Biochemist: The target is a transcriptional regulator from Pallidibacillus thermolactis, or possibly one domain of it: MRLLHMTKEERKKCIKNVEKHFRNYNNYKISLSNLERQLSIASSDNPRYYSPPHSNKHSSEKFIKSEIEFMKMLIETIDKALTELSDIEREFVQYRYFNKWTVNKTALEMGYSEKAIFTIRNQVMDKLIIGLGSLSFMQ

The starting design is a 93-residue minibinder: NSVSVDEIDDDLLWPISEALDDAGLSKEAEIFLENRPAMEDDGAKGLAEILAGVDREAALAVIEDLRSDEDEKARKFAERLAEEYERKRRELA

Predicted starting complex, target first:
């Protein structure tokens, strides 16, 4: 929570959590797609064999739906946080976290010195700590 | 030649820059970032030379910040940095 007062140590931990989520953003999307496919399979009525009346089909669907909602929440939180960034700040995030480019390659592509990239990173992190809310304090 | 702090692993860049800023050494953070390519294979020695020119308490705070990092690479760098810093301080005494 950025509303009160954040120590230097708390800020460092929040930045590491933000970086982890943004590095995993594409993995969250892949996981969601896989879960949606699994739900479609679990929901299918296929009368190949006689099934006993105590099937656990409903429990399996409920679990998969819960995981889908969790992945959606992660993705939507990141998407909303990205809307708060400037075009330059979003470009930095794209190159550093989604493309996973080095700092040097990012700086060269954007036409900035590494000092300027450090400044942009700090501005981005101040916004993303707020934008991710409780996710910035948790894995 | 393919292994440098700058090109392969950025895990040290920000912890070092942030530790310097947190210790009140923002000028030194800028010097570090500007001179980082020249430090290539010996970043710990290069940073130790920068830290030898500042207040000892601030230099030790930077080293301790890196020693407490969750990343083993940062902790290993901190130990190397501590060795080079103490060596440089003895040379200046």
């Amino acid at each position: 929570m950025r509303l009160l007062h954040m120590t230097k140590e708390e800020r460092k931990k929040c930045i590491k959590n933000v970086e982890k989520h943004f590095r995993n953003y594409n993995n969250y999307k892949i996981s969601l797609s896989n879960l949606e496919r699994q739900l479609s399979i679990a929901s299918s009525d296929n009368p190949r064999y006689y099934s006993p009346p105590h099937s656990n089909k409903h429990s399996s669907e409920k679990f998969i739906k819960s995981e889908i909602e969790f992945m959606k929440m992660l993705i939507e939180t990141i998407d909303k946080a990205l809307t708060e960034l400037s075009d330059i700040e979003r470009e930095f995030v794209q190159y550093r976290y989604f493309n996973k480019w080095t700092v040097n390659k990012t700086a060269l592509e954007m036409g900035y010195s590494e000092k300027a990239i450090f400044t942009i990173r700090n501005q981005v992190m101040d916004k993303l700590i707020i934008g991710l809310g409780s996710l910035s304090f948790m894995q | 030649n393919s292994v440098s702090v700058d090109e392969i692993d950025d895990d040290l860049l920000w912890p070092i820059s942030e530790a310097l800023d947190d210790a009140g050494l923002s000028k030194e953070a800028e010097i570090f970032l500007e001179n980082r390519p020249a430090m290539e294979d010996d970043g710990a020695k290069g940073l130790a030379e920068i830290l030898a020119g500042v207040d000892r308490e601030a230099a030790l705070a930077v080293i301790e910040d890196l020693r407490s990092d969750e990343d083993e690479k940062a902790r290993k760098f901190a130990e190397r940095l501590a060795e080079e810093y103490e060596r440089k301080r003895r040379e200046l005494a």

Where do they meet?

Structural biologist: Mainly along the binder's first two helices. They cover a hydrophobic patch around the target's Val103 and Phe118, bordered by its positively charged Lys8, Lys12, Lys16, Arg96, Lys115 and Arg121 and its acidic Glu114. All structures and binding effects here are model predictions, not experimental findings.

Biochemist: Each step changes the best design so far. What happens with the binder's Asp6→Ser?

Structural biologist: Asp6 lies in a loop, without steady target contact. Predicted binding stays about level, so we keep the starting design. The variant's pose is uncertain, but this charge seems dispensable.

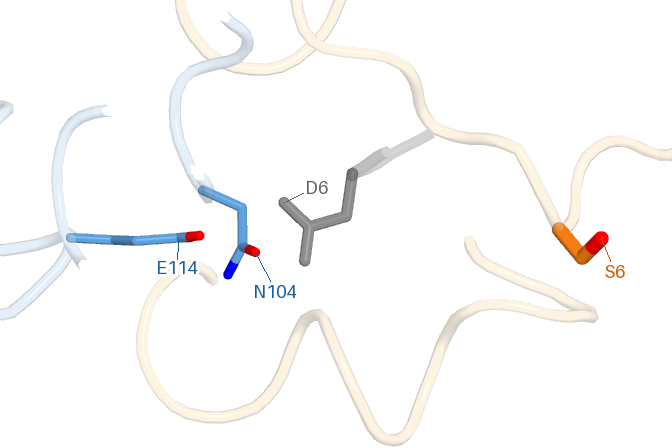
Asp6→Ser overlaid on the earlier pose near the target's Asn104 and Glu114, with the old side chain gray, the new one orange and target residues blue. Dashes in these pictures mark polar contacts in a single prediction; a bond that most other predictions lack is treated as absent in the text.

Biochemist: And Ser26→Gly?

Structural biologist: Ser26, in helix 2, also has no regular partner on the target. There is no clear predicted change, and serine stays. The glycine variant can't be placed reliably, though there was no steady contact to lose.

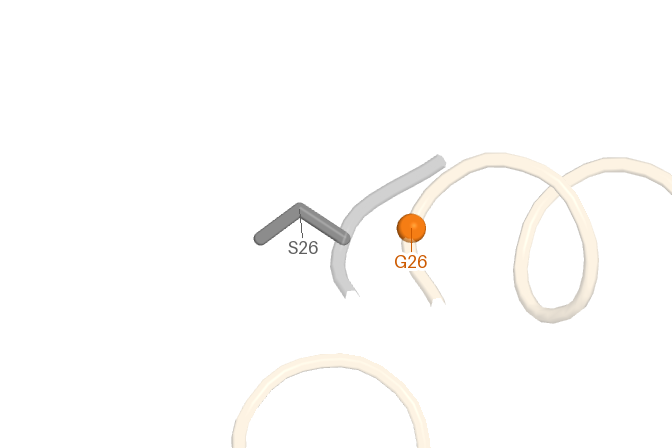
Ser26→Gly, with no target residue close enough to draw.

Biochemist: What about Glu7→Pro/Glu18→Ser/Leu33→Arg/Asp65→His?

Structural biologist: Glu7 is a loop residue with no lasting contact. Glu18 in helix 1 and Asp65 in helix 4 form salt bridges with the target's Arg121 and Lys12, respectively, while Leu33 in helix 2 rests against its Lys115 and Phe118. The set gives a predicted loss and is dropped. No dependable pose emerges. Removing acids and adding arginine plausibly suits this positive surface poorly, but no single substitution can be blamed.

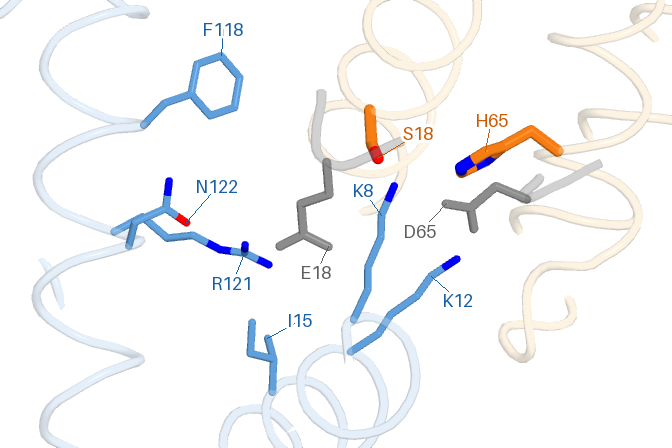
Glu18→Ser and Asp65→His, with target residues including Lys8, Lys12, Phe118 and Arg121.

Biochemist: How does Lys45→Arg fare?

Structural biologist: Lys45 sits in helix 3 and doesn't engage the target. The prediction hardly moves, so lysine remains. Arginine keeps the charge and finds no steady partner either, which probably explains the tie.

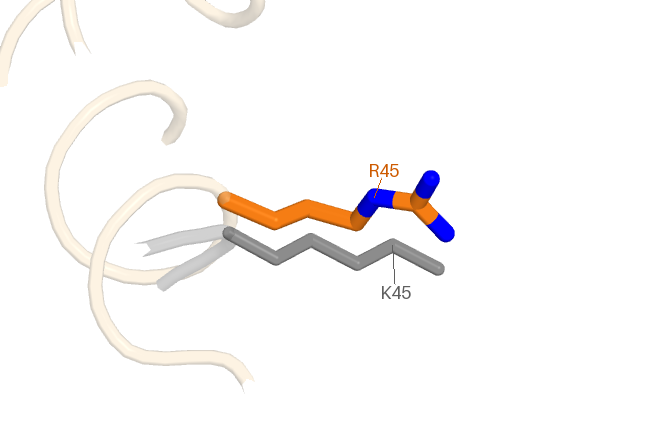
Lys45→Arg, with no target residue within drawing range.

Biochemist: What does Asp10→Ile do?

Structural biologist: Asp10, in helix 1, forms a salt bridge with the target's Arg96, nestles against Thr102 and Val103, and hydrogen-bonds to the Val103 backbone. Replacing it brings a predicted loss, so aspartate stays. The new pose is unresolved, but an isoleucine side chain offers neither charge nor hydrogen bonding, the likely shortcoming here.

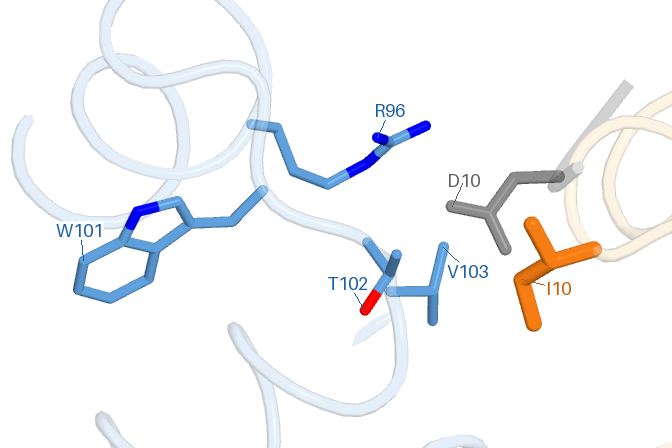
Asp10→Ile overlaid on the earlier pose, beside the target's Arg96, Trp101, Thr102 and Val103.

Biochemist: Suppose we take Asp6→Thr/Asp10→Asn/Trp14→Ile/Ser17→Trp.

Structural biologist: Besides the two aspartates, that changes helix 1 at Trp14, which lies against the target's Val103, Ile117, Phe118 and Arg121, and at Ser17, which touches Phe118. Predicted binding comes out about even, and nothing is carried forward. The contacts can't be assigned confidently. Asparagine might preserve the hydrogen bonding at position 10, or gains and losses might cancel.

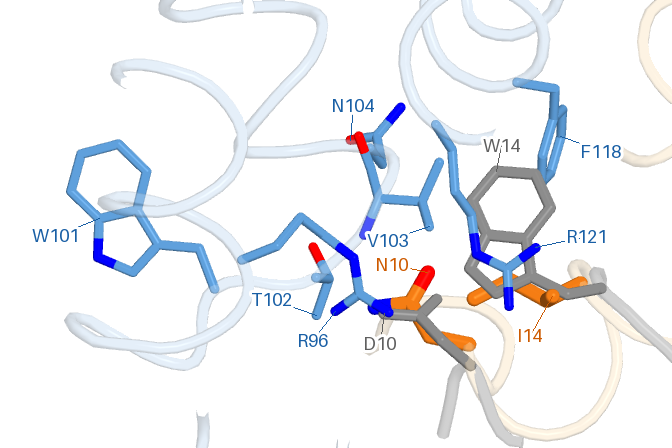
Trp14→Ile and Asp10→Asn, with target residues including Arg96, Val103, Phe118 and Arg121.

Biochemist: And Glu18→Asn alone?

Structural biologist: Glu18 is the binder's partner for the target's Arg121. The result is a predicted loss, so we keep glutamate. With no trustworthy pose, I can only infer that a shorter, neutral side chain fails to replace the salt bridge.

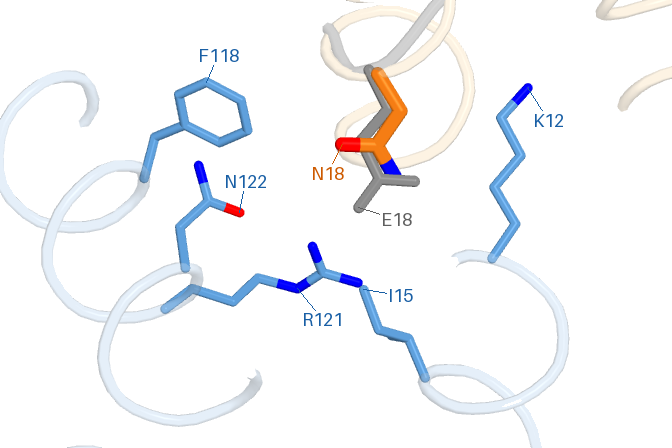
Glu18→Asn overlaid on the earlier pose, with the target's Phe118, Arg121 and Asn122 among the residues drawn.

Biochemist: What comes of Asp22→Glu?

Structural biologist: Asp22, in helix 1, leans on the target's Lys8. Neither a predicted gain nor a loss results, and aspartate stays. Glutamate's placement is uncertain, but it keeps the negative charge, and a flexible lysine can probably accommodate either length.

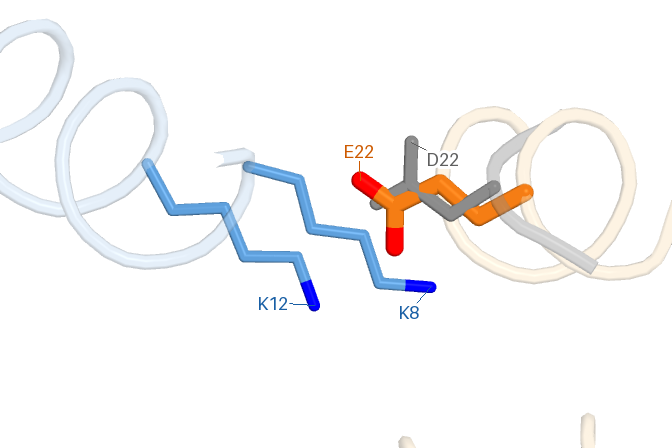
Asp22→Glu near the target's Lys8 and Lys12.

Biochemist: How about Arg36→Gln/Asp69→Ser/Glu70→Gln/Asp71→Asn?

Structural biologist: Arg36 in helix 2 pairs with the target's Glu114. In a binder loop, Asp69 forms a salt bridge with the target's Lys16, which Glu70 and Asp71 only graze. Together the substitutions produce a predicted loss and are set aside. The complex is poorly defined. Neutralizing these charges probably sacrifices attraction, though we can't tell which matters most.

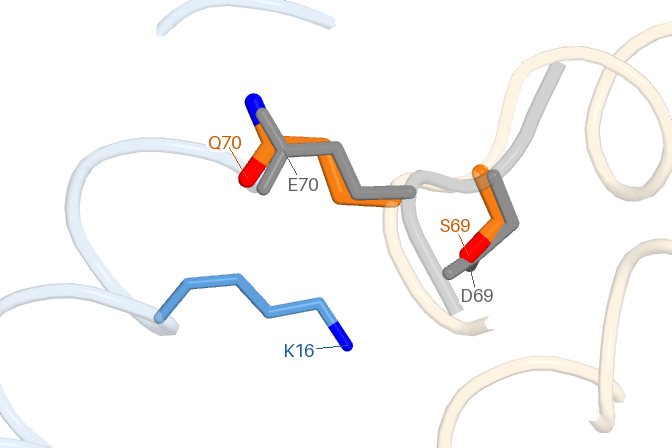
Glu70→Gln and Asp69→Ser near the target's Lys16.

Biochemist: And Asp6→Ser/Asp10→Trp/Glu30→Trp/Leu33→Ile?

Structural biologist: We know Asp6 is free, Asp10 holds the target's Arg96 and Val103, and Leu33 meets its Lys115 and Phe118. Glu30, in helix 2, lies along that Lys115 and forms a salt bridge with it. This combination is a predicted loss, so it goes no further. There is no reliable pose. Asp6→Ser was neutral alone, so I suspect the others, particularly the bulky rings replacing paired acids.

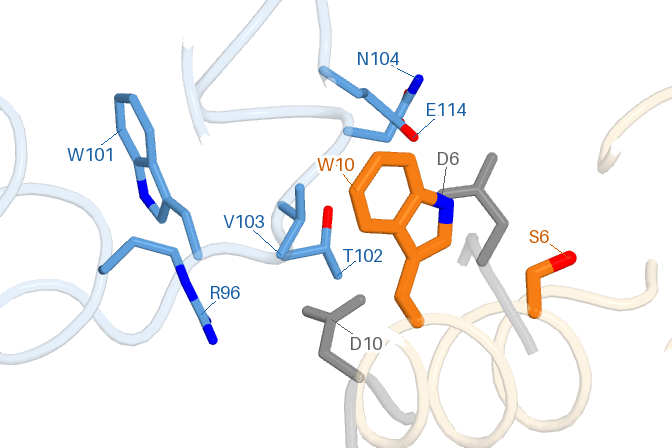
Asp10→Trp and Asp6→Ser overlaid on the earlier pose, with target residues including Arg96, Val103 and Asn104.

Biochemist: What does Glu18→Arg give?

Structural biologist: It reverses the charge that pairs with the target's Arg121. A predicted loss follows, and glutamate stays. The geometry is unsettled, but repulsion is plausible. Serine, asparagine and arginine here all appear in designs predicted to bind less well, suggesting that the negative charge is useful.

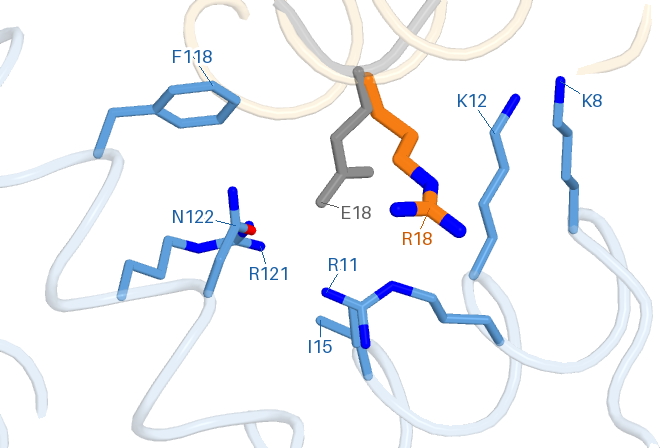
Glu18→Arg overlaid on the earlier pose, with target residues including Lys8, Arg11, Lys12 and Arg121.

Biochemist: And Asp6→Glu?

Structural biologist: This lengthens the loop residue that lacks a steady partner. Predicted binding is essentially unchanged, leaving the starting design in place. The pose is again uncertain, but with serine also tolerated, position 6 seems to matter little.

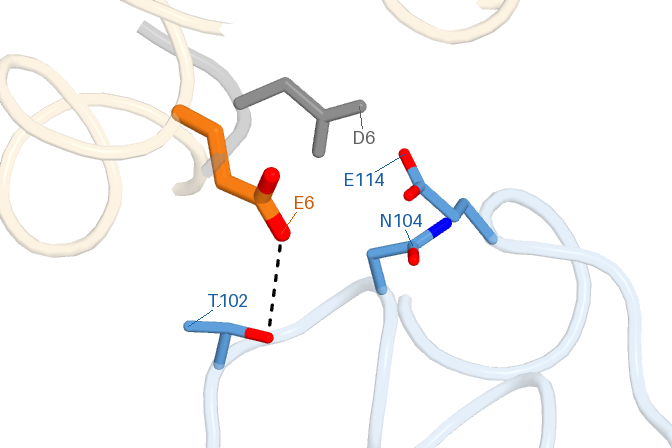
Asp6→Glu near the target's Thr102, Asn104 and Glu114.

Biochemist: What about Trp14→Ile/Ser17→Phe/Met39→Phe/Ala52→Val?

Structural biologist: Trp14 spans the target's hydrophobic patch, and Ser17 touches its Phe118. Met39 in helix 2 and Ala52 in helix 3 have no steady target contacts. The set yields a predicted gain and becomes the best design so far. Ile14 and Phe17 both press against the target's Phe118, while Phe39 and Val52 remain uninvolved. A smaller residue at 14 and a ring one turn along may fit around Phe118 better. However, a similar pairing with Trp17 appeared in a set that only tied, and Phe39 and Val52 could act through the binder's fold, so the credit belongs to the group.

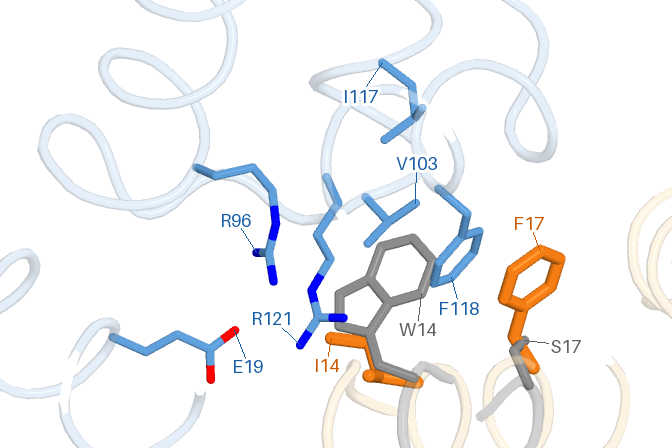
Trp14→Ile and Ser17→Phe, with target residues including Val103, Ile117, Phe118 and Arg121.

Biochemist: On that design, what does Leu13→Phe/Asp22→Asn/Ser26→Arg/Arg36→Gly do?

Structural biologist: Leu13 in helix 1 now touches the target's Phe118. Asp22 contacts its Lys8, including through a backbone hydrogen bond, Ser26 has no steady partner, and Arg36 pairs with its Glu114. The predicted loss is large, and we discard the set. No convincing pose remains. Crowding near Phe118, a lost salt bridge and less favorable charge near the target's lysines could all contribute.

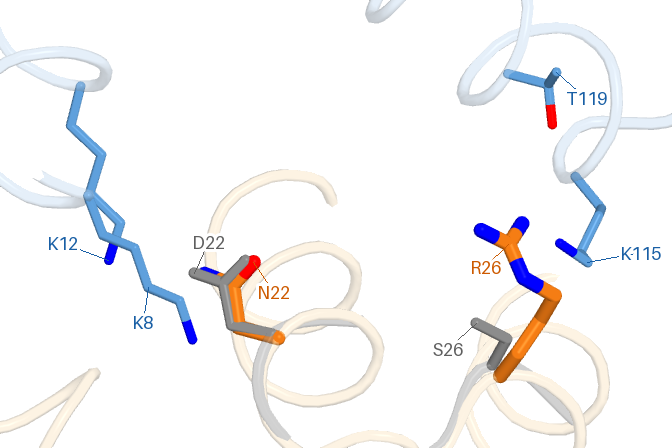
Asp22→Asn and Ser26→Arg overlaid on the earlier pose, near the target's Lys8, Lys12, Lys115 and Thr119.

Biochemist: And Glu30→Leu?

Structural biologist: In the best design so far, Glu30 rests against the target's Lys115 without a salt bridge. Leucine causes a predicted loss and isn't kept. Its contacts are uncertain. Since tryptophan here was also part of a losing set, a polar, acidic group probably suits this lysine's surroundings better than a hydrophobic one.

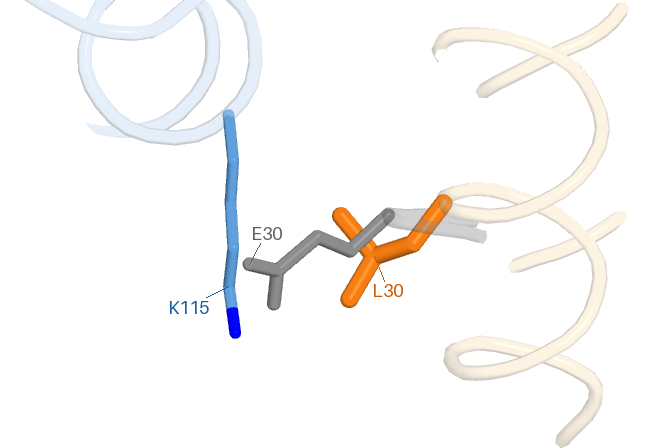
Glu30→Leu beside the target's Lys115.

Biochemist: What happens with Leu33→Gly?

Structural biologist: Leu33 currently sits against the target's Glu114 and Phe118. Removing its side chain gives a large predicted gain, making this the best design so far. Gly33 only brushes Glu114, and the binder shifts. Ile14 gains contact with the target's Arg121 and Phe17 with its Glu114, while Glu18 gives up its salt bridge to Arg121 and settles against Phe118.

Glycine usually destabilizes a helix, so the likely benefit is room for helix 1 to seat differently. That fits the losing sets with bulky arginine or isoleucine at 33, although they don't isolate this position. It also shows that Glu18's original salt bridge isn't essential in every pose.

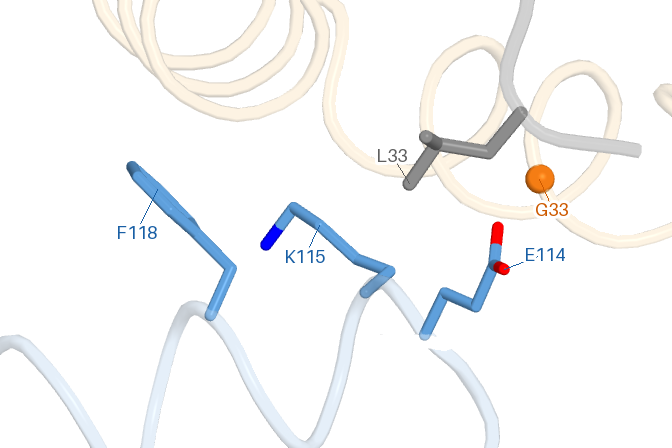
Leu33→Gly near the target's Glu114, Lys115 and Phe118.

Biochemist: And Pro15→Asp?

Structural biologist: Pro15 sits in helix 1 with no steady target contact. This substitution delivers a predicted gain and is carried forward. Asp15 forms a salt bridge with the target's Lys12, and Glu18 gains contact with its Lys8. The added charge pairing probably helps, and replacing proline may also regularize the helix by restoring a backbone hydrogen-bond donor.

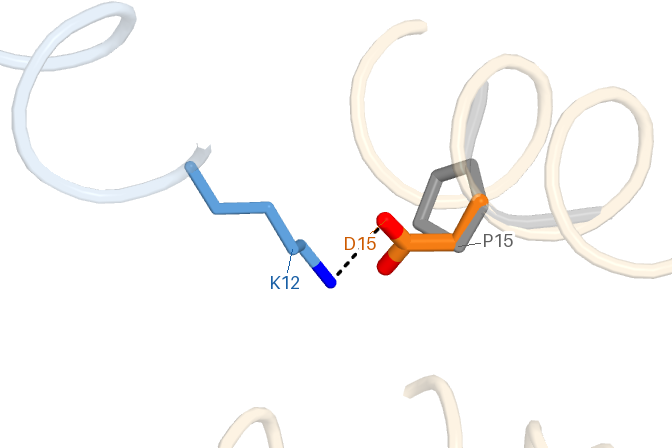
Pro15→Asp beside the target's Lys12.

Biochemist: Which design is best overall?

Structural biologist: The one carrying Trp14→Ile/Pro15→Asp/Ser17→Phe/Leu33→Gly/Met39→Phe/Ala52→Val. It shows a large predicted gain over the start, with a confidently modelled interface. Its sequence is: NSVSVDEIDDDLLIDIFEALDDAGLSKEAEIFGENRPAFEDDGAKGLAEILVGVDREAALAVIEDLRSDEDEKARKFAERLAEEYERKRRELA

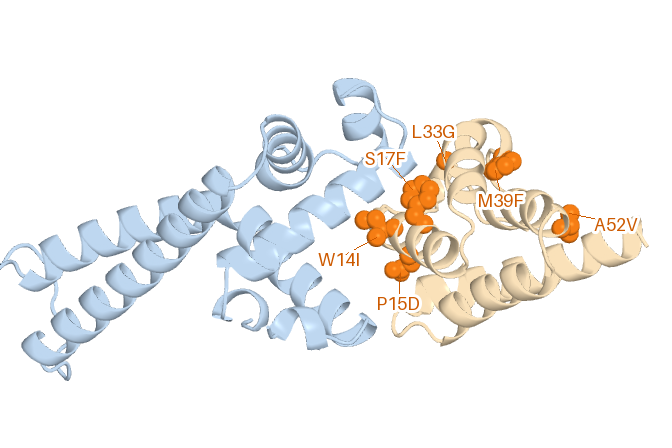
The whole final complex, with the target pale blue, the binder pale orange and side chains that differ from the start as orange spheres.

Biochemist: So what does this target want from a binder?

Structural biologist: The predictions favor a hydrophobic center with room to settle. The binder's Ile14 and Phe17 cover the target's Phe118, its Leu13 meets the target's Val103, and glycine at 33 appears to provide clearance.

Around that center they favor mostly acidic side chains. Naming the binder's residue first, Asp10 pairs with Arg96 and hydrogen-bonds to the Val103 backbone, Asp15 and Asp69 pair with Lys12, Asp22 and Asp65 with Lys8, and Asp21 with Lys115. Glu18 lies against Lys8 and Phe118, and Glu30 touches Lys115 and hydrogen-bonds to Ser113. Positive charge has its place at Arg36, opposite the target's Glu114. Acid isn't automatically welcome, either: the binder's Glu70 ends up near the target's like-charged Glu9, a possible liability.

The predictions argue against hydrophobic replacements at binder positions 10 and 30, neutral or positive ones at 18 (at least in the starting pose), bulk at 33, and stripping several paired charges at once.